Scientist: The target is a cytochrome b5 heme-binding domain-containing protein from Agaricales: MTSKIVTLEELRANKSRDKFYILIHGKVYDATKFMDEHPGGDEVILAEGGQDATEAFEDVGHSDEARALLPGMLVGEFEKTR

The starting antibody Fv, numbered sequentially along each chain (H: heavy, L: light, target residues unprefixed), is: VH: EVQLQQSGAELVRPGASVKLSCKASGYTSNKYVIHWVKQTPVHGLEWIGAIPFNVDRIVYNQKFKGKATLTADISSTTAYMELRSLTSEDSAVYFCISTYKMGGFDYWGQGTTLTVSS VL: DIVMTQSPSSLAVSAGEKVTLSCKSSQSIFFSFLGKDGLAWYQQKPGLSPTLLIYWVSKRYSGVPDRFTGSGSGTDFTLTITSVQAEDLAVYYCKQLSRYNTFGGGTKLEIK

Backbone model:
Amino acid sequence: MTSKIVTLEELRANKSRDKFYILIHGKVYDATKFMDEHPGGDEVILAEGGQDATEAFEDVGHSDEARALLPGMLVGEFEKTR
Amino acid sequence: EVQLQQSGAELVRPGASVKLSCKASGYTSNKYVIHWVKQTPVHGLEWIGAIPFNVDRIVYNQKFKGKATLTADISSTTAYMELRSLTSEDSAVYFCISTYKMGGFDYWGQGTTLTVSS
Amino acid sequence: DIVMTQSPSSLAVSAGEKVTLSCKSSQSIFFSFLGKDGLAWYQQKPGLSPTLLIYWVSKRYSGVPDRFTGSGSGTDFTLTITSVQAEDLAVYYCKQLSRYNTFGGGTKLEIK
Repeated sequence: MTSKIVTLEELRANKSRDKFYILIHGKVYDATKFMDEHPGGDEVILAEGGQDATEAFEDVGHSDEARALLPGMLVGEFEKTR
Repeated sequence: EVQLQQSGAELVRPGASVKLSCKASGYTSNKYVIHWVKQTPVHGLEWIGAIPFNVDRIVYNQKFKGKATLTADISSTTAYMELRSLTSEDSAVYFCISTYKMGGFDYWGQGTTLTVSS
Repeated sequence: DIVMTQSPSSLAVSAGEKVTLSCKSSQSIFFSFLGKDGLAWYQQKPGLSPTLLIYWVSKRYSGVPDRFTGSGSGTDFTLTITSVQAEDLAVYYCKQLSRYNTFGGGTKLEIK
């Protein structure tokens, strides 16, 4: 199965209550369910909606457990990988 | 550095509305969230809600739904909080807070004192 | 709602003493995306805005002296101040960020 390619336009369009995407290390993730679990306590990623969150994600020093959550949120590869 | 400048003290009568402002400066991007906090001697610090500048996802403490309305003007980097149907219970110091680093309320405004009295 | 309970409500100690402040949550405050408990500590000196001391349970904010130490897990958290100094006169608040944001009632620290 070929991975979906997510355009910049699609990434930027998904930063609302109904659909919330973030870009980490060239991959786009759907964080909507996570944001619904942690309302108001999710400022860590709230400011990164529809944007490249790689730097913010790495600055926190995520655990292996946190990184293990990402595959289940995967939407696809970003068209401008980097 | 990041600074939050809040509007001045307010003296208002019960039943009125007031709109408090919080101007952010020192950011190089619009990737931030403004939180609002109420402080009284009786209840201490109470979180009201959060408004991000760049996404459509405002979050309110359930206690303050119907009391507070959060808005923002991205072009002026200013957040607003409107408090309606004021009573003496709304008399407090109100802080705006910007979160720049993940996980903490690291930049606090100076506070705005609201006094509601007849 | 997650309720944060701080104890004691106030205390007075002599300079140089060690103090331990308690903060308990009514339920887990684990922040699943980051794999960390969402617990922070704030200091509010008289007449000033609160300032961040500790976040993610134990991480000291920039410029905070190392006599301030946060610890704990699950629902039980502590702020320890070793060798308290006169400038530590303040109210100390804990806050959770796992679901909404909830502050504890605060602990007032006085120096005899």

Colleague: Every structure and binding outcome here is predicted, not measured.

Scientist: Does L:K36->Q make the antibody a weaker binder?

Colleague: No, predicted binding is about unchanged. In CDR-L1, the lysine rests against V60. Glutamine touches V60 and G61 and hydrogen-bonds to both backbones, but these additions bring no clear benefit, so the starting design remains the running best.

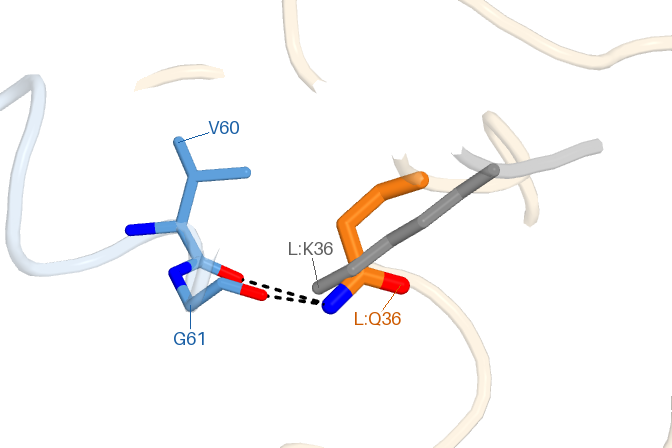
L:K36->Q beside V60 and G61, with the old side chain gray, the new one orange and target residues blue. Each close-up shows one of several predicted models, with close polar atoms joined by dashes; a bond that most other predictions lack is treated as absent in the text.

Scientist: Is L:F33->H + L:G35->M + L:S98->G harmful or helpful?

Colleague: Very harmful, the prediction says. L:F33, in CDR-L1, normally nestles among I22, F34, I45, F57, L70 and M73, while L:G35 and L:S98 only graze the target. The variant has no reliable placement. A more polar histidine in that hydrophobic pocket is a plausible cause, though three substitutions come together.

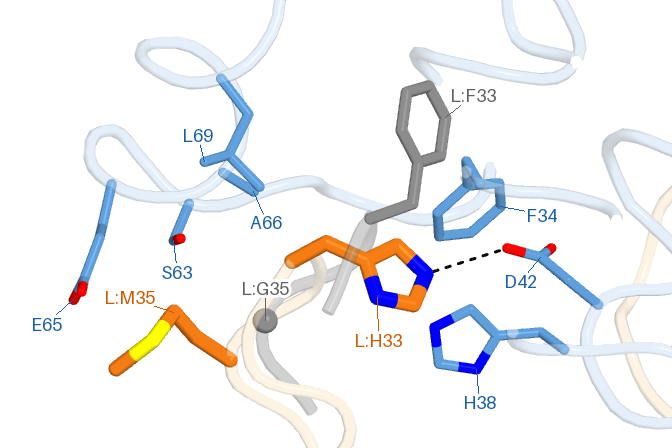
L:F33->H and L:G35->M with nearby target residues including F34, H38 and A66.

Scientist: Judge L:S32->Y + L:G35->R + L:Y100->T: does binding drop?

Colleague: Yes, predicted binding drops sharply. In the running best, L:S32 hydrogen-bonds to H38, L:G35 lies by S63 and A66, and L:Y100 in CDR-L3 leans on P39. No dependable pose emerges for the variant. Large side chains on both sides of L:F33 may crowd the loop, but that is inference.

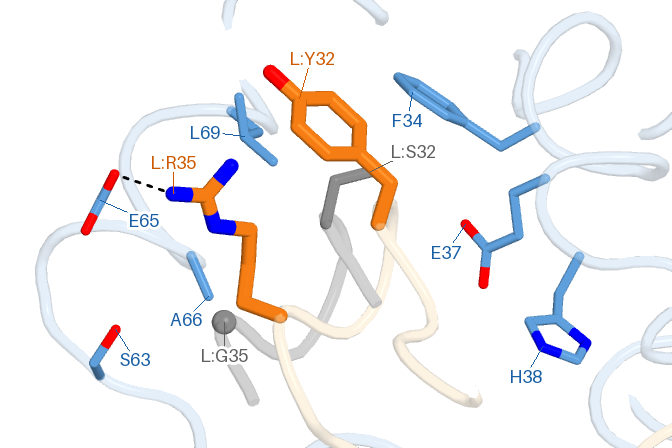
L:S32->Y and L:G35->R with target residues including E37, H38, S63 and A66.

Scientist: Briefly: H:P52->Y + L:K36->Q + L:R99->S and binding?

Colleague: Predicted binding improves, and this becomes the running best. In CDR-H2, tyrosine trades proline's contact with L46 for the helix residues E43 and A47. L:Q36 adds a hydrogen bond to the G61 backbone. In CDR-L3, arginine's bond to the E37 backbone gives way to serine's bond to the P39 backbone. L:K36->Q alone is neutral, so the gain probably needs at least one of the other substitutions.

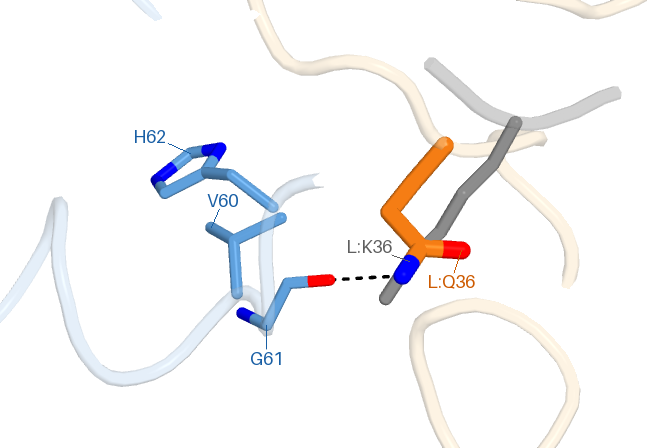
L:K36->Q beside V60, G61 and H62.

Scientist: Could you check whether H:K31->S + L:L34->G + L:Q36->R gives the target a stronger partner than the running best?

Colleague: No, a much weaker one in the prediction. In CDR-H1, serine bonds to Q51 but gives up lysine's salt bridge with E48. Glycine removes the leucine that packs against I45, F57 and H62, while L:R36 still bonds to the target backbone. Losing both a charge pair and hydrophobic bulk could explain the fall.

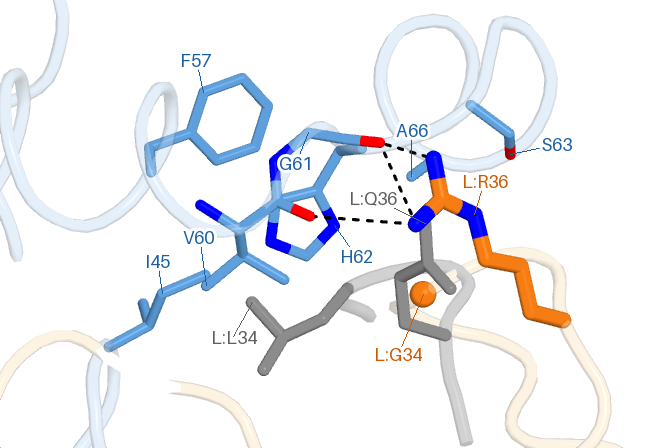
L:L34->G and L:Q36->R with target residues including I45, F57, V60, G61 and H62.

Scientist: Does L:F33->D weaken binding?

Colleague: Yes, it is predicted to be far weaker. The ring that fills the pocket around F34, I45 and F57 becomes a short, charged side chain, and no credible complex forms. This substitution isolates the position. Burying a carboxylate among hydrophobic residues is costly, which suggests L:F33 is an anchor.

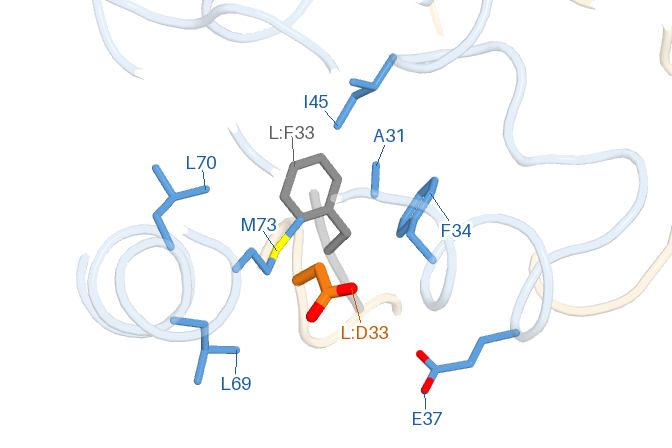
L:F33->D with target residues including F34, I45, L70 and M73.

Scientist: Is L:F31->N harmful or helpful?

Colleague: Harmful, by the prediction. This CDR-L1 phenylalanine lies against H38, whereas asparagine only brushes G41. L:S32 also loses its bonds to E37, and L:F33 its contact with I22. The ring may therefore help seat the whole loop.

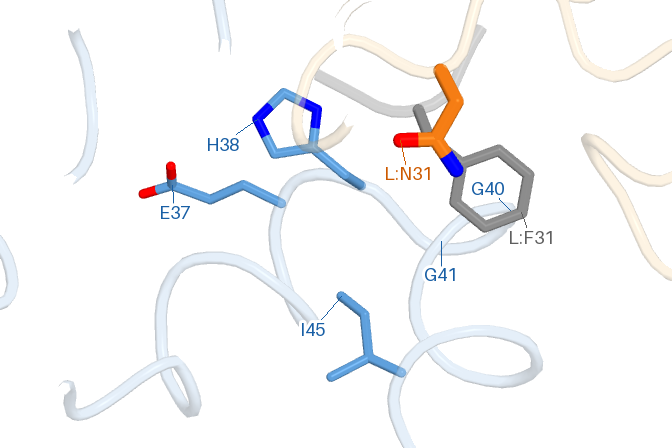
L:F31->N near E37, H38, G40, G41 and I45.

Scientist: Judge H:V33->F + H:V55->W + H:M102->I: does binding fall?

Colleague: Yes, predicted binding falls. H:F33 reaches E43 and L46, and H:W55 keeps valine's partners, K15 and L46. But isoleucine in CDR-H3 loses methionine's contacts with V44, E48 and A56. The pose shifts, and H:N54 loses its bonds to K15 and A47. Added bulk or the loss of flexible methionine could be responsible.

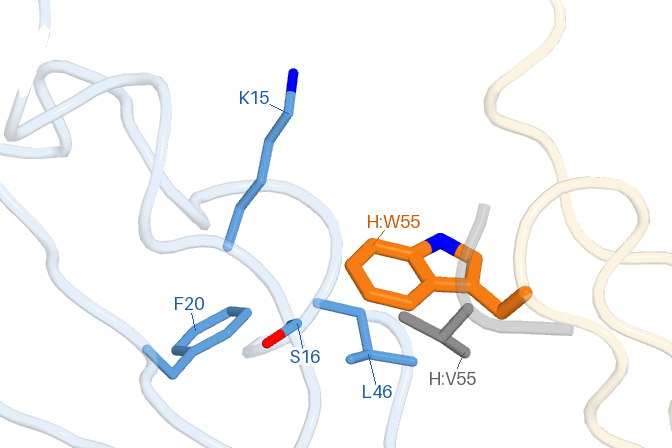
H:V55->W near K15, S16, F20 and L46, with the old binder laid onto the new pose.

Scientist: What does L:Y55->E do to binding?

Colleague: It impairs predicted binding. This framework tyrosine packs against D59 and hydrogen-bonds to it, while glutamate finds no stable contact. A negative charge probably sits poorly near that aspartate.

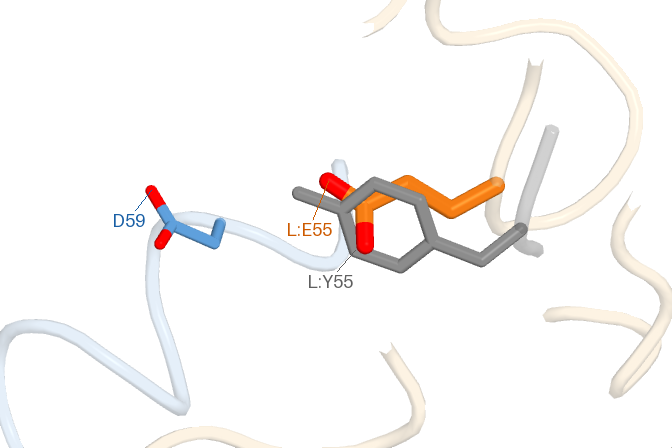
L:Y55->E near D59.

Scientist: Does H:G103->I + L:F33->T + L:K59->N make a stronger partner than the running best?

Colleague: No, a far weaker one is predicted, with no trustworthy pose. The substitutions enlarge a CDR-H3 glycine near V44, shrink the pocket-filling ring, and remove the CDR-L2 lysine that forms a salt bridge with D59. The result fits the anchor role of L:F33, though all three may contribute.

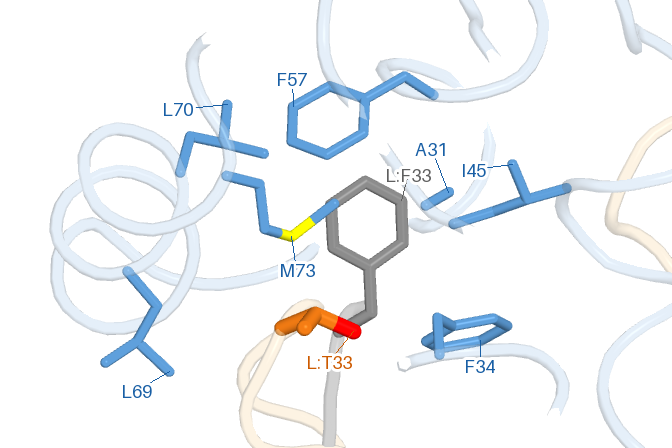
L:F33->T with target residues including F34, I45, F57 and L70.

Scientist: Does H:K101->R + L:G35->D + L:S98->Y make it a weaker binder?

Colleague: Yes, weaker in the prediction. Arginine, like lysine, hardly reaches D59. L:D35 gains a hydrogen bond to S63 but approaches the like-charged E65. L:Y98 replaces serine's bond to H38 with packing and adds a backbone bond to G41, while L:S32 lets go of E37. Repulsion or a disturbed CDR-L1 may outweigh the gains.

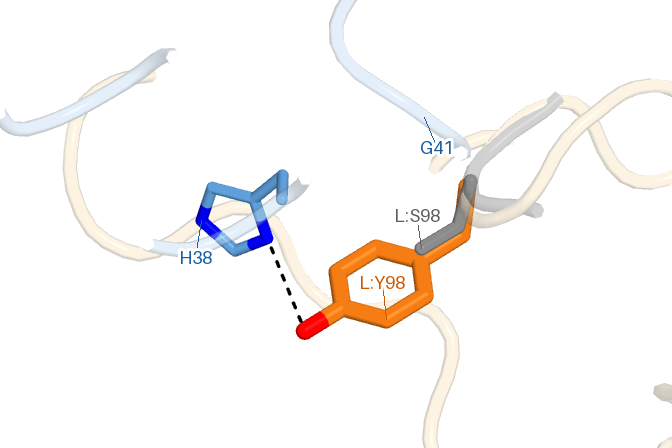
L:S98->Y beside H38 and G41.

Scientist: Is L:W56->H helpful or harmful?

Colleague: Severely harmful, as modelled. This CDR-L2 tryptophan spans V44 and V60, and with histidine the antibody has no convincing position on the target. The smaller, more polar ring probably cannot cover both valines, which points to a second hydrophobic anchor.

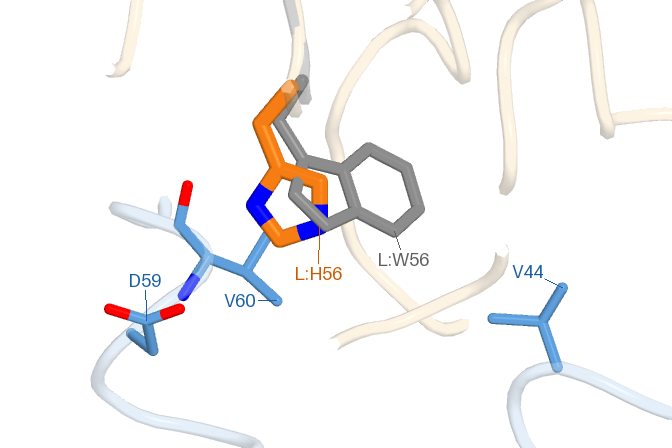
L:W56->H near V44, D59 and V60, with the variant laid onto the earlier design's pose.

Scientist: Judge H:G103->L + L:K59->Y + L:S99->K: does binding drop?

Colleague: Yes, the prediction has it dropping. Leucine finds no lasting contact where glycine grazes V44. Tyrosine gives up lysine's salt bridge and backbone bond with D59, only skimming V60 and G61. L:K99 loses serine's bond to P39. New polar contacts from the heavy chain apparently fail to compensate.

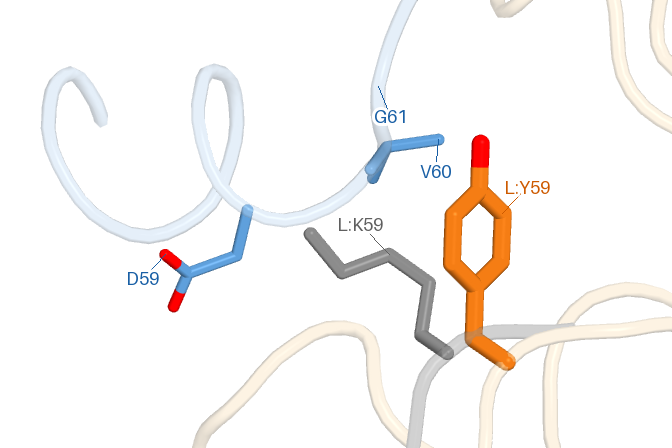
L:K59->Y near D59, V60 and G61.

Scientist: Briefly: H:Y52->P + H:V55->I + L:Q36->K and binding?

Colleague: Predicted binding worsens. Two of these restore starting residues. Proline returns to L46, abandoning E43 and A47, while L:K36 keeps the bond to G61. Isoleucine adds F20 to valine's contacts. Since lysine and glutamine fare alike in the starting design, the lost tyrosine is a reasonable suspect, but H:V55->I clouds the comparison.

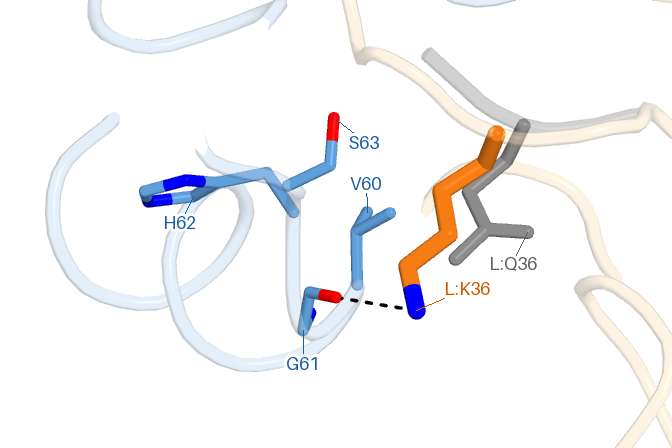
L:Q36->K beside V60, G61, H62 and S63.

Scientist: Could you check whether H:V33->W gives the target a stronger partner?

Colleague: No, a roughly equivalent one is predicted, so the running best stays. This CDR-H1 valine scarcely reaches A47. Tryptophan packs against E43, L46 and A47 and bonds to the E43 backbone, but L:F33 loses I45 and L:Q36 loses its packing on G61. The gains and losses may cancel.

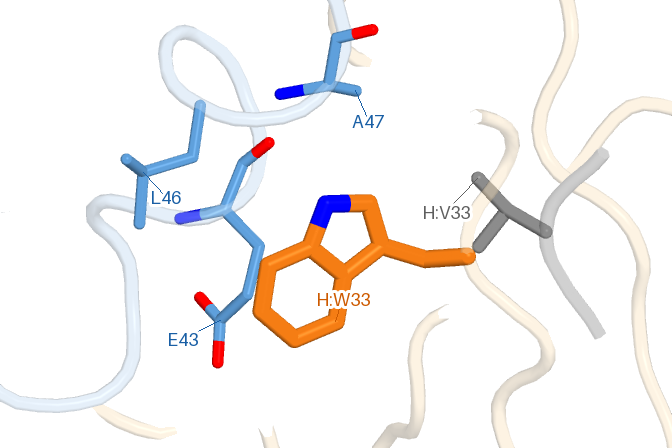
H:V33->W beside E43, L46 and A47.

Scientist: Does L:Y100->S weaken binding?

Colleague: No, predicted binding holds about steady, and the substitution is not kept. Tyrosine lies against P39 and G40, with a backbone bond to G40, whereas serine only grazes P39. Those contacts seem dispensable, unlike those of L:F33 or L:W56.

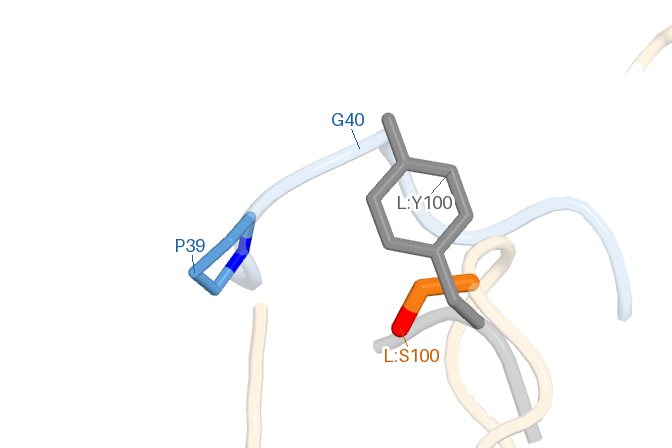
L:Y100->S near P39 and G40.

Scientist: Is H:V33->T harmful or helpful?

Colleague: Helpful, the prediction says, and it becomes the running best. Threonine is close to valine in shape but carries a hydroxyl, and it too only brushes A47. Elsewhere, L:F31 gains I45, while H:N54 and L:Y55 lose packing on A47 and D59, respectively. The contacts do not clearly explain the gain.

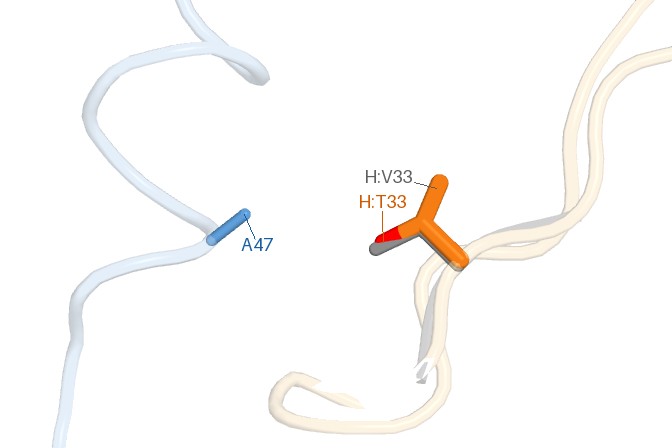
H:V33->T near A47.

Scientist: Which design is best overall?

Colleague: The one carrying H:V33->T + H:P52->Y + L:K36->Q + L:R99->S. Its predicted binding is far better than the starting design's, with moderate confidence in the interface. Its sequence is: VH: EVQLQQSGAELVRPGASVKLSCKASGYTSNKYTIHWVKQTPVHGLEWIGAIYFNVDRIVYNQKFKGKATLTADISSTTAYMELRSLTSEDSAVYFCISTYKMGGFDYWGQGTTLTVSS VL: DIVMTQSPSSLAVSAGEKVTLSCKSSQSIFFSFLGQDGLAWYQQKPGLSPTLLIYWVSKRYSGVPDRFTGSGSGTDFTLTITSVQAEDLAVYYCKQLSSYNTFGGGTKLEIK

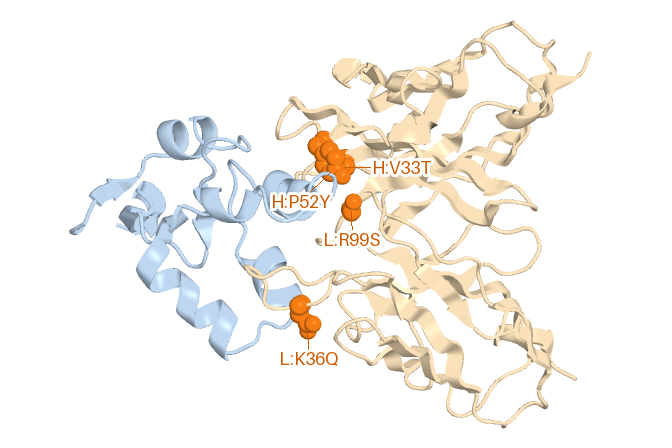
The final complex, with the target pale blue, the binder pale orange and side chains that differ from the start as orange spheres.

Scientist: What does this target want from a binder?

Colleague: The predictions chiefly favor large hydrophobic side chains at two sites: phenylalanine at L:33 in the pocket lined by I22, F34, I45, F57, L70 and M73, and tryptophan at L:56 across V44 and V60. An aromatic L:F31 against H38 supports them. L:L34 and H:M102 probably add useful packing, though their replacements come only in combinations.

Around that core, the favored design pairs H:K31 with E48, H:R57 with E43 and H:K101 with D59. It also places H:Y52 against E43, L:Q36 by the G61 backbone, and small polar residues at H:33 and L:99. Position L:100 tolerates serine.

The predictions argue against shrinking the anchors or making them polar, and against an acid at L:55, near D59. Less certainly, they disfavor replacing L:K59 or the glycines at L:35 and H:103. Extra contacts alone, as with H:V33->W, do not ensure better predicted binding.